# Designing a minibinder for an AIG2 family protein

How can one small chain satisfy a surface that mixes hydrophobic side chains, exposed backbone and charges of both signs? Nonpolar groups favor burial, while polar groups need partners to replace the water they lose. That is the problem posed by this site on an AIG2 family protein from Actinomycetes.

Target sequence, possibly a single domain: MYLFVYGILVSPDQVESTLKHPIDREKMSYAVLSGWERAWNVASDKVSHPERTFLLPDGSEFDGVTAALGIGQRGDGWNCDGAVVPVSDADLGFLDPRERSYDRVDVTRSVDWAGKPGDAVVQAYVPRQDVCRRVEDAVADGRPVCRRKAYVEAVHAAFAHIGRLESFDRLTRPSSLPVRELRSVIDPAYST

The binder has 63 residues, forming two helices and an acidic tail.

Starting sequence: MRRRRRDSAYFRRYFRDLLRLLERRKKTLGPEEYERAKENFLNRIYRFLFFGDDDDEDFDFEI

Here is the predicted structure of the unmutated complex.
Amino acid sequence: MYLFVYGILVSPDQVESTLKHPIDREKMSYAVLSGWERAWNVASDKVSHPERTFLLPDGSEFDGVTAALGIGQRGDGWNCDGAVVPVSDADLGFLDPRERSYDRVDVTRSVDWAGKPGDAVVQAYVPRQDVCRRVEDAVADGRPVCRRKAYVEAVHAAFAHIGRLESFDRLTRPSSLPVRELRSVIDPAYST
Amino acid sequence: MRRRRRDSAYFRRYFRDLLRLLERRKKTLGPEEYERAKENFLNRIYRFLFFGDDDDEDFDFEI
Repeated sequence: MYLFVYGILVSPDQVESTLKHPIDREKMSYAVLSGWERAWNVASDKVSHPERTFLLPDGSEFDGVTAALGIGQRGDGWNCDGAVVPVSDADLGFLDPRERSYDRVDVTRSVDWAGKPGDAVVQAYVPRQDVCRRVEDAVADGRPVCRRKAYVEAVHAAFAHIGRLESFDRLTRPSSLPVRELRSVIDPAYST
Repeated sequence: MRRRRRDSAYFRRYFRDLLRLLERRKKTLGPEEYERAKENFLNRIYRFLFFGDDDDEDFDFEI
């Protein structure tokens, strides 16, 4: 089974860090998801993750919405690039409660890569509509909305490492959301 | 890569920022919740000092 990933998890090091175990990196491949668009449209906020607090460089709290990457179905002529990662059912059981902003969707027939097995099963995390609406609503209401500098840079580095930074930029919806330096911490009110 | 920024200066700032955050929560949490928050903070210091454990993941919910 494979997971199609389209942001930071394009980095094999980040996959292993997130899954807490080594992966067979030879089975990880650059892939294209046909009919979908990547965008900076997923709210990473207290509604999705009440345990997370974002801090400005001076240590004060950022009172706004941070935007993460998501994908949305569009149709013919649209493409989203990324990678397929070999995953077990246990890996997906570990990820599902952490990826609260997303639903896991079968995309087997829409993902292609060199050497794709004929019996491959491919899934992707697709953002929930209410999560995407929170970014739109925050912008429309004039609330602070930004992208985290460390996250943007890490995604760029992941795609650059596989020689695909230009295609990442071309296949991601342009965003006017400012990029800000924020630290993400688990609030001490929550146990880890 | 940002892993190199996890030296002693990074952790001093990290725990300083957590302590400031804990002090701010004293104003919004009930007494029992605040005591648990203090325990959580101390547990993070303990795990770091004895096991090198850093429970905060920068990208733990990003795809």

Every structure and outcome here is a computed prediction, and nothing has been measured. Each mutant is made from the current lead, initially the starting design, and compared with it.

## 1. L21I, R44L and F61Y

In the binder's first helix, L21 touches target T53, E61, D187 and P188. In its second, R44 hydrogen-bonds to the target backbone at I186, D187 and Y190. In its tail, F61 rests against target H49 and R52. What happens when all three change?

Result: The ranking barely moves, and the lead stays. Y61 adds a hydrogen bond to target E51, while L44 loses arginine's backbone bonds, so gains and losses may cancel.

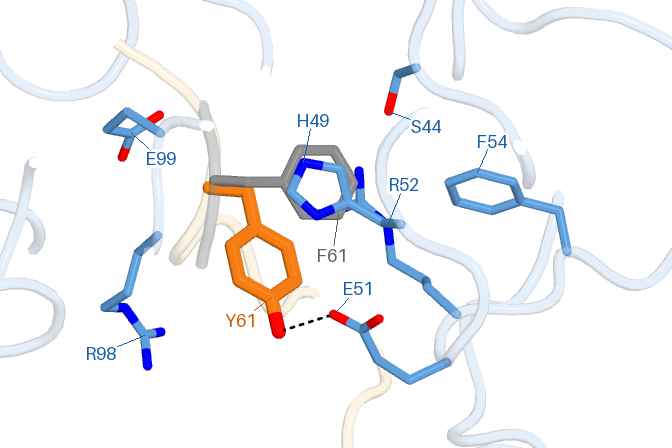
F61Y near target H49, E51, R52 and R98, with the old side chain gray, the new one orange and target residues blue. Throughout, dashed lines are the polar contacts of just the one model drawn; only those that persist from model to model count as bonds in the text.

## 2. F48E

Binder F48, in the second helix, has no lasting contact with the target. Does glutamate make a difference there?

Result: The mutant ranks lower. E48 finds no partner either, so direct contacts do not explain it. Phenylalanine may support the binder's own fold.

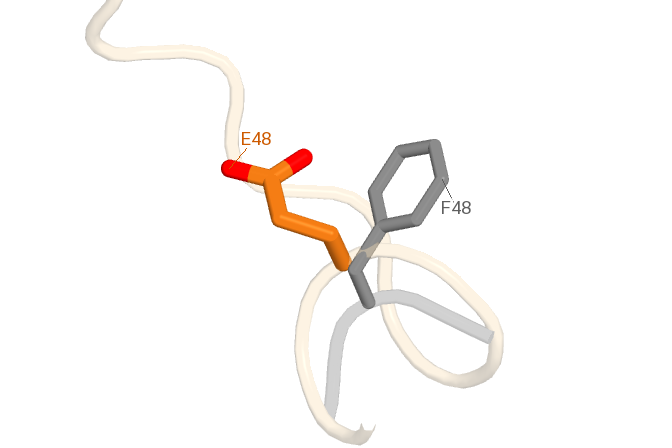
F48E, with no target residue near enough to draw.

## 3. R24Y, L29M and F59Q

Binder R24 bonds to target G59 and E61, and loop residue L29 grazes target A189. The tail's F59 nestles among target I8, Q14, R148, A150, Y151 and A154. How do their replacements fare?

Result: They are predicted to weaken binding greatly. M29 settles against target A189, but Y24 loses arginine's bonds and Q59 disengages. Vacating that largely nonpolar pocket is a likely contributor.

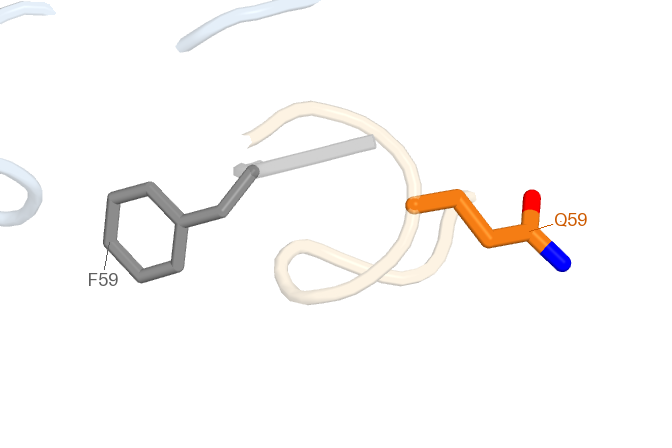
F59Q, with the old binder overlaid on the new pose and no target residue close enough to show.

## 4. L21P, R24Q and E62R

Binder L21 and R24 both meet target E61, while the tail's E62 pairs with target R148 and leans on Y151. What do proline, glutamine and a charge reversal bring?

Result: This mutant ranks far lower. Its placement is too uncertain for contacts to be read. Proline may disrupt the helix, and R62 may repel target R148.

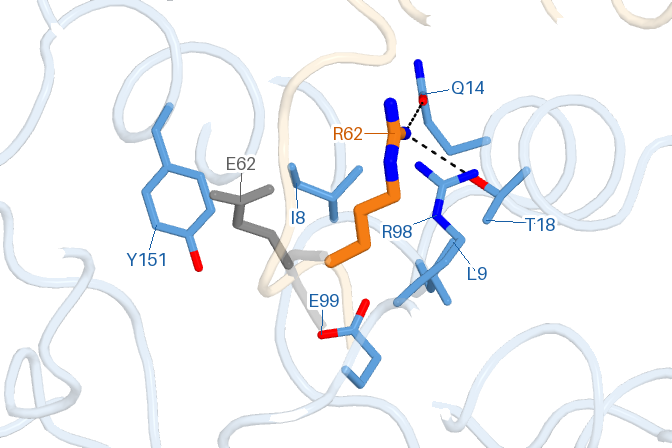
E62R with target Q14, R98, E99 and Y151.

## 5. L21I, E57N and F61Y

Binder L21 lies against target T53 and P188, F61 meets target H49 and R52, and the tail's E57 has no regular partner. How does this combination compare?

Result: It ranks higher and becomes the current lead. I21 touches target L55 and P188, N57 hydrogen-bonds to target Q14 and S17, and Y61 bonds to target E51. Mutant 1 shares L21I and F61Y, so the difference could reflect adding N57, keeping R44, or both.

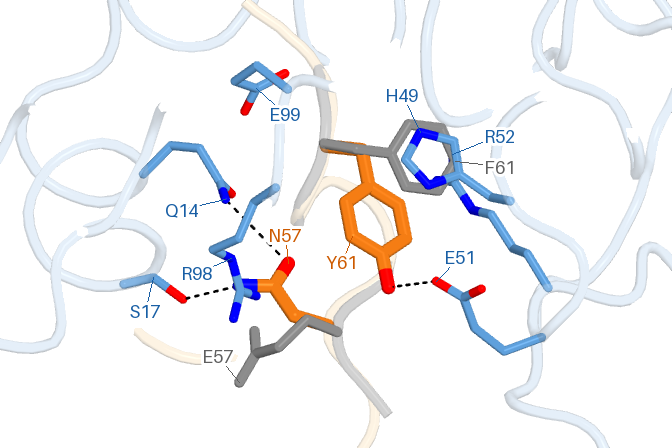
F61Y and E57N with target Q14, S17, H49, E51 and R52.

## 6. R2G

Near the binder's N-terminus, R2 only brushes target D13. Does removing its side chain matter?

Result: The substitution is predicted to be tolerated, but is not kept. G2 bonds to target D13 through its backbone, and the arginine seems dispensable.

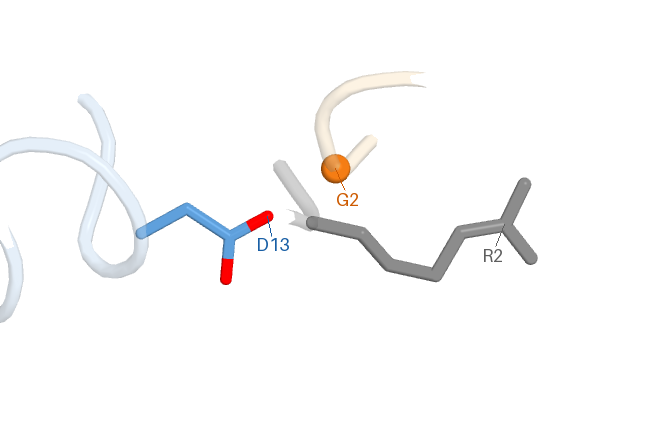
R2G beside target D13.

## 7. D55E

The tail's D55 now just skims target T192. What does a longer acid do?

Result: The mutant ranks about level, leaving the lead unchanged. E55 forms a salt bridge with target K20, perhaps too exposed to water to add much.

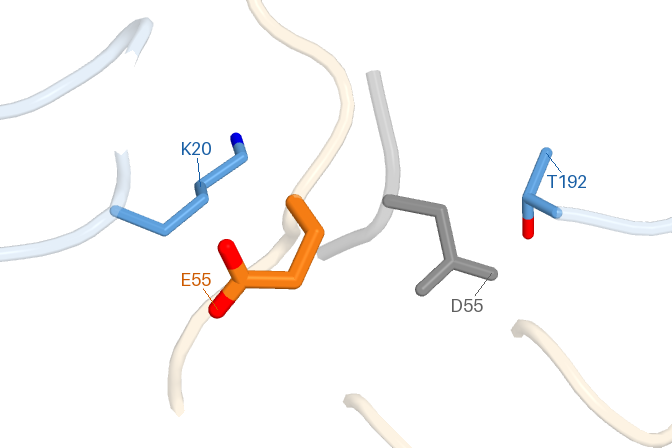
D55E with target K20 and T192.

## 8. D56F

Next along the tail, D56 rests against target I186. How does an aromatic ring do there?

Result: It is predicted to be tolerated, and the lead stays. F56 makes no persistent contact, suggesting that this position contributes little in the present arrangement.

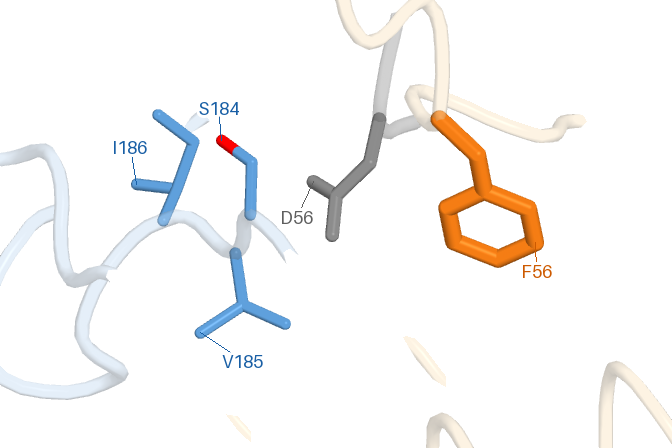
D56F near target S184, V185 and I186.

## 9. F41M, R44L and D54S

Neither F41 in the binder's second helix nor D54 in its tail steadily engages the target, whereas R44 bonds to the target backbone. What follows from replacing them?

Result: Binding is predicted to weaken. M41 reaches target P188 and L44 touches target I186, but leucine's side chain cannot donate hydrogen bonds. That loss may count here, although mutant 1 absorbs it.

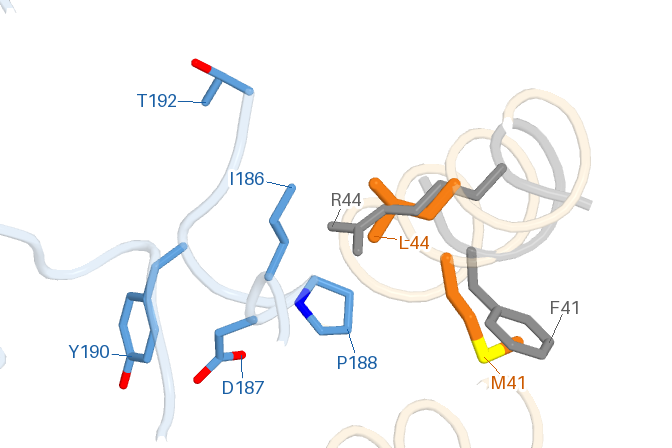
R44L and F41M with target I186, D187, P188 and Y190.

## 10. M1D, Y14I and R44H

Binder M1 grazes target D13, Y14 in the first helix covers target V185, and R44 bonds to the neighboring target backbone. Where does this mutant rank?

Result: It ranks far lower. None of the new residues holds a contact, and binder L18 also leaves target V185 and P188. The helices probably sit less securely, though no single substitution can be blamed.

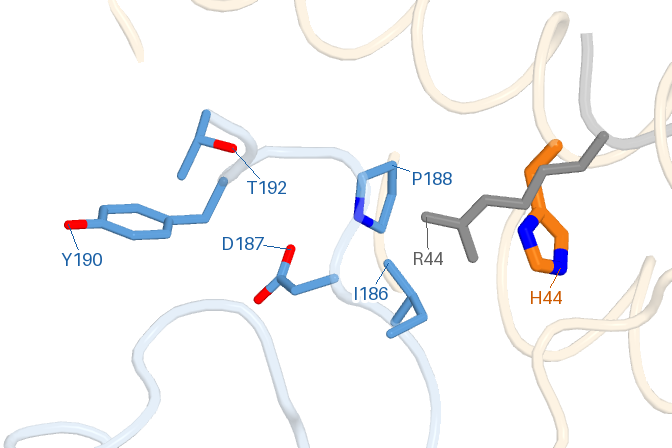
R44H with target I186, D187 and Y190.

## 11. D55G

Binder D55 makes only glancing contact with target T192. What if it has no side chain?

Result: The substitution is predicted to strengthen binding, and joins the current lead. G55 has no stable contact, but binder I63 regains a backbone bond to target G7. Since glutamate here makes little difference, glycine's flexibility or lack of charge may help the tail settle.

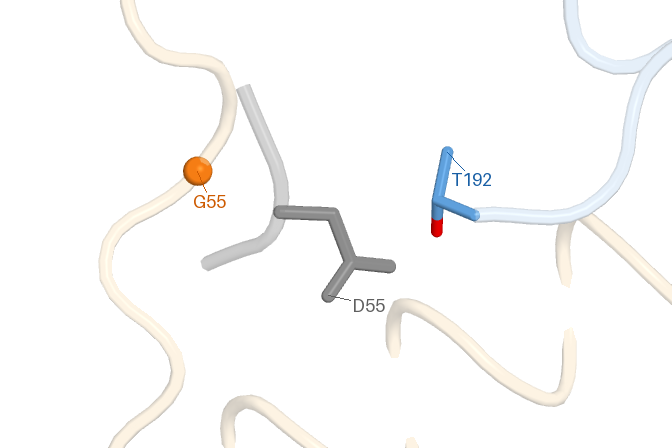
D55G beside target T192.

## 12. R5E, D56I and I63K

Near the binder's N-terminus, R5 brushes target D13. Binder D56 now touches target V185 and bonds to the I186 backbone, while terminal I63 sits among target V5, Y6, E99, Y102 and Y125. How does rearranging charge play out?

Result: It is predicted to be very damaging. E5 has no partner and I56 loses the hydrogen bond. K63 pairs with target E99, which may not repay the cost of placing a charge among nonpolar groups.

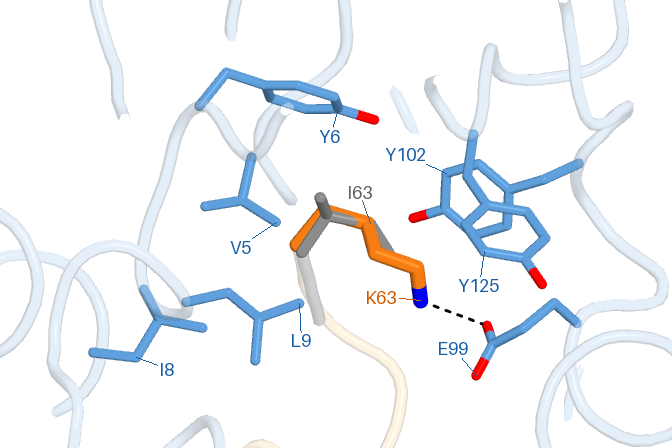
I63K among target Y6, L9, E99, Y102 and Y125.

## 13. R13N

In the binder's first helix, R13 lies against the similarly charged target R183. What does a neutral residue change?

Result: The ranking is essentially unchanged, as is the lead. N13 no longer engages the target, so lost packing may offset relief from repulsion.

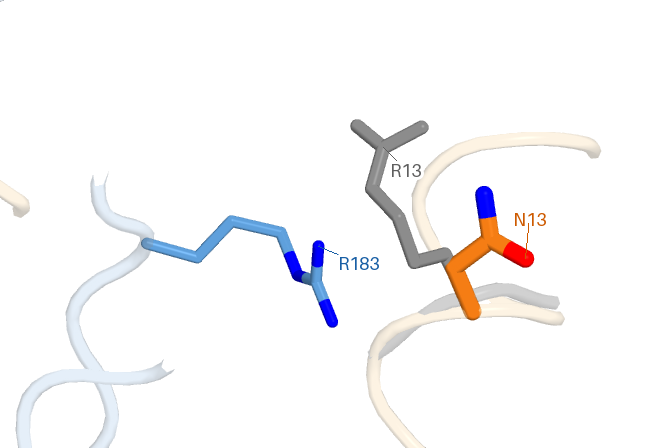
R13N near target R183.

## 14. R24K, Y61V and I63Y

Binder R24 bonds to target G59 and E61, Y61 meets target H49, E51, R52 and R98, and I63 occupies the tyrosine-lined pocket. How do different shapes fare?

Result: The mutant ranks much lower. K24 loses arginine's bonds, V61 retains only target H49, and Y63 reaches the backbone of target F4. The losses plausibly outweigh the new contacts.

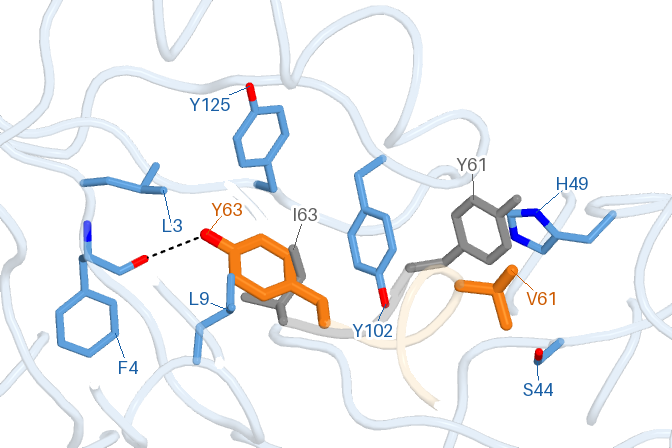
I63Y and Y61V with target F4, H49, Y102 and Y125.

## 15. D56T

Binder D56 lies along target V185 and I186, bonding to the latter's backbone. What does threonine do in its place?

Result: It is predicted to weaken binding. T56 trades those contacts for target T192. The hydrogen bond probably matters, and its absence from the earlier lead could explain why D56F is tolerated there.

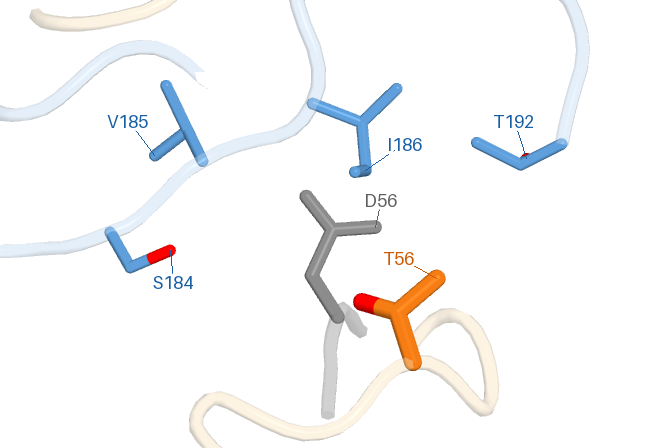
D56T with target V185, I186 and T192.

## 16. D17E, D56Y and Y61S

In the binder's first helix, D17 touches target L55 and pairs with R183. In its tail, D56 bonds to target I186, and Y61 to target E51. What is the combined effect?

Result: Predicted binding weakens sharply. E17 preserves its contacts, but Y56 and S61 scarcely reach the target, which points toward the tail without isolating either substitution.

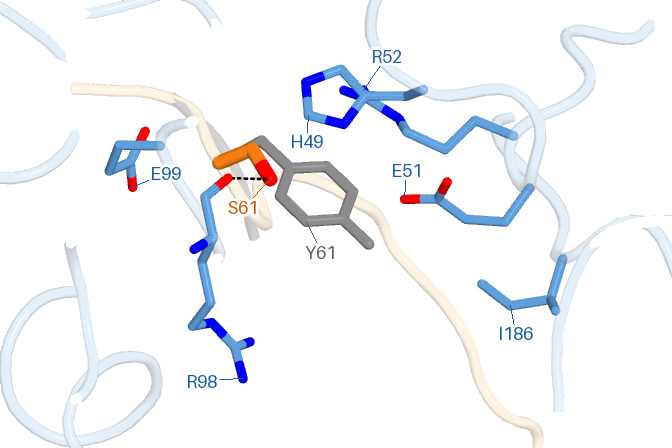
Y61S with target H49, E51, R52 and R98.

## 17. I63F

Binder I63 contacts target V5 and the pocket's tyrosines. How does a larger hydrophobic residue compare?

Result: This mutant ranks lower. F63 stays in the pocket and reaches target L3 but loses V5, while contacts shift along the tail. Shape appears to matter as well as hydrophobicity.

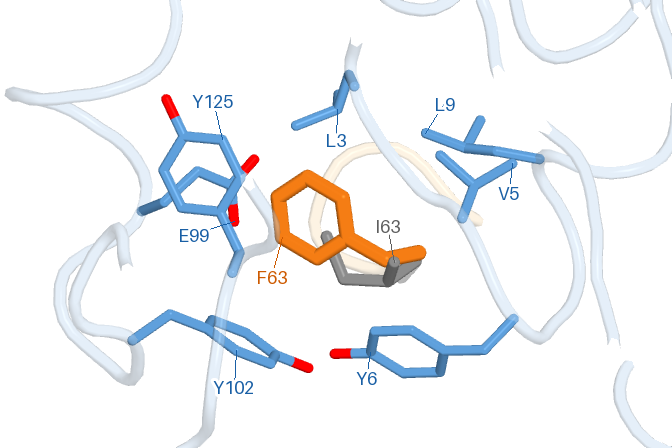
I63F among target L3, V5, Y6, Y102 and Y125.

## 18. R25Y, R44L and D56T

In the binder's first helix, R25 forms salt bridges with target E61 and D187, while binder R44 and D56 bond to the target backbone at I186. What happens with uncharged replacements?

Result: They are predicted to be severely damaging. Y25 hydrogen-bonds to target D187, but those salt bridges and backbone bonds disappear. The losses probably accumulate.

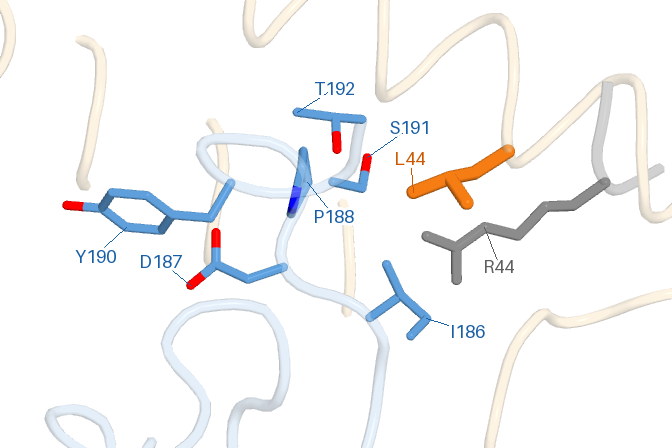
R44L with target I186, D187, P188 and Y190.

## What does this target want?

The best design is mutant 11, which carries L21I, D55G, E57N and F61Y. It ranks far higher than the start, and its interface is confidently predicted.

Final sequence: MRRRRRDSAYFRRYFRDLLRILERRKKTLGPEEYERAKENFLNRIYRFLFFGDDGDNDFDYEI

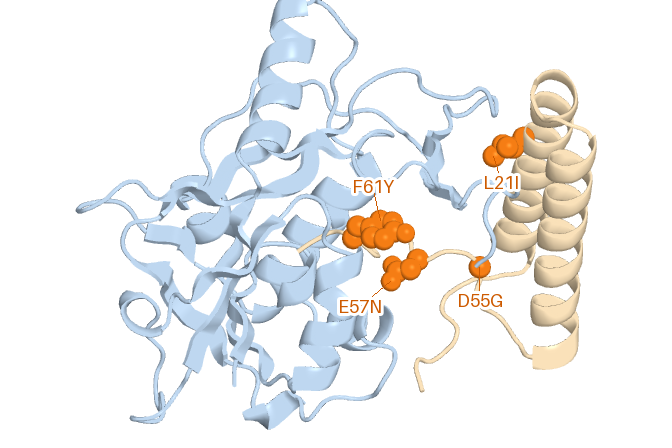
The final complex, with the target pale blue, the binder pale orange and substituted side chains as orange spheres.

The predictions favor a tail with aromatic rings at binder positions 59 and 61 and isoleucine at 63. Around them, they favor flexible G55, hydrogen bonding from D56 and N57, and an acid at 62 facing target arginines. On the helices, they favor Y14, L18 and I21 covering nonpolar patches, with arginines at 24, 25 and 44 meeting target acids and backbone carbonyls. Many of these preferences are inferred from combined substitutions.

Single substitutions argue against phenylalanine at binder position 63, threonine at 56 and glutamate at 48. With less certainty, the predictions also disfavor proline in the first helix, lysine or tyrosine at 63, and giving up either tail ring.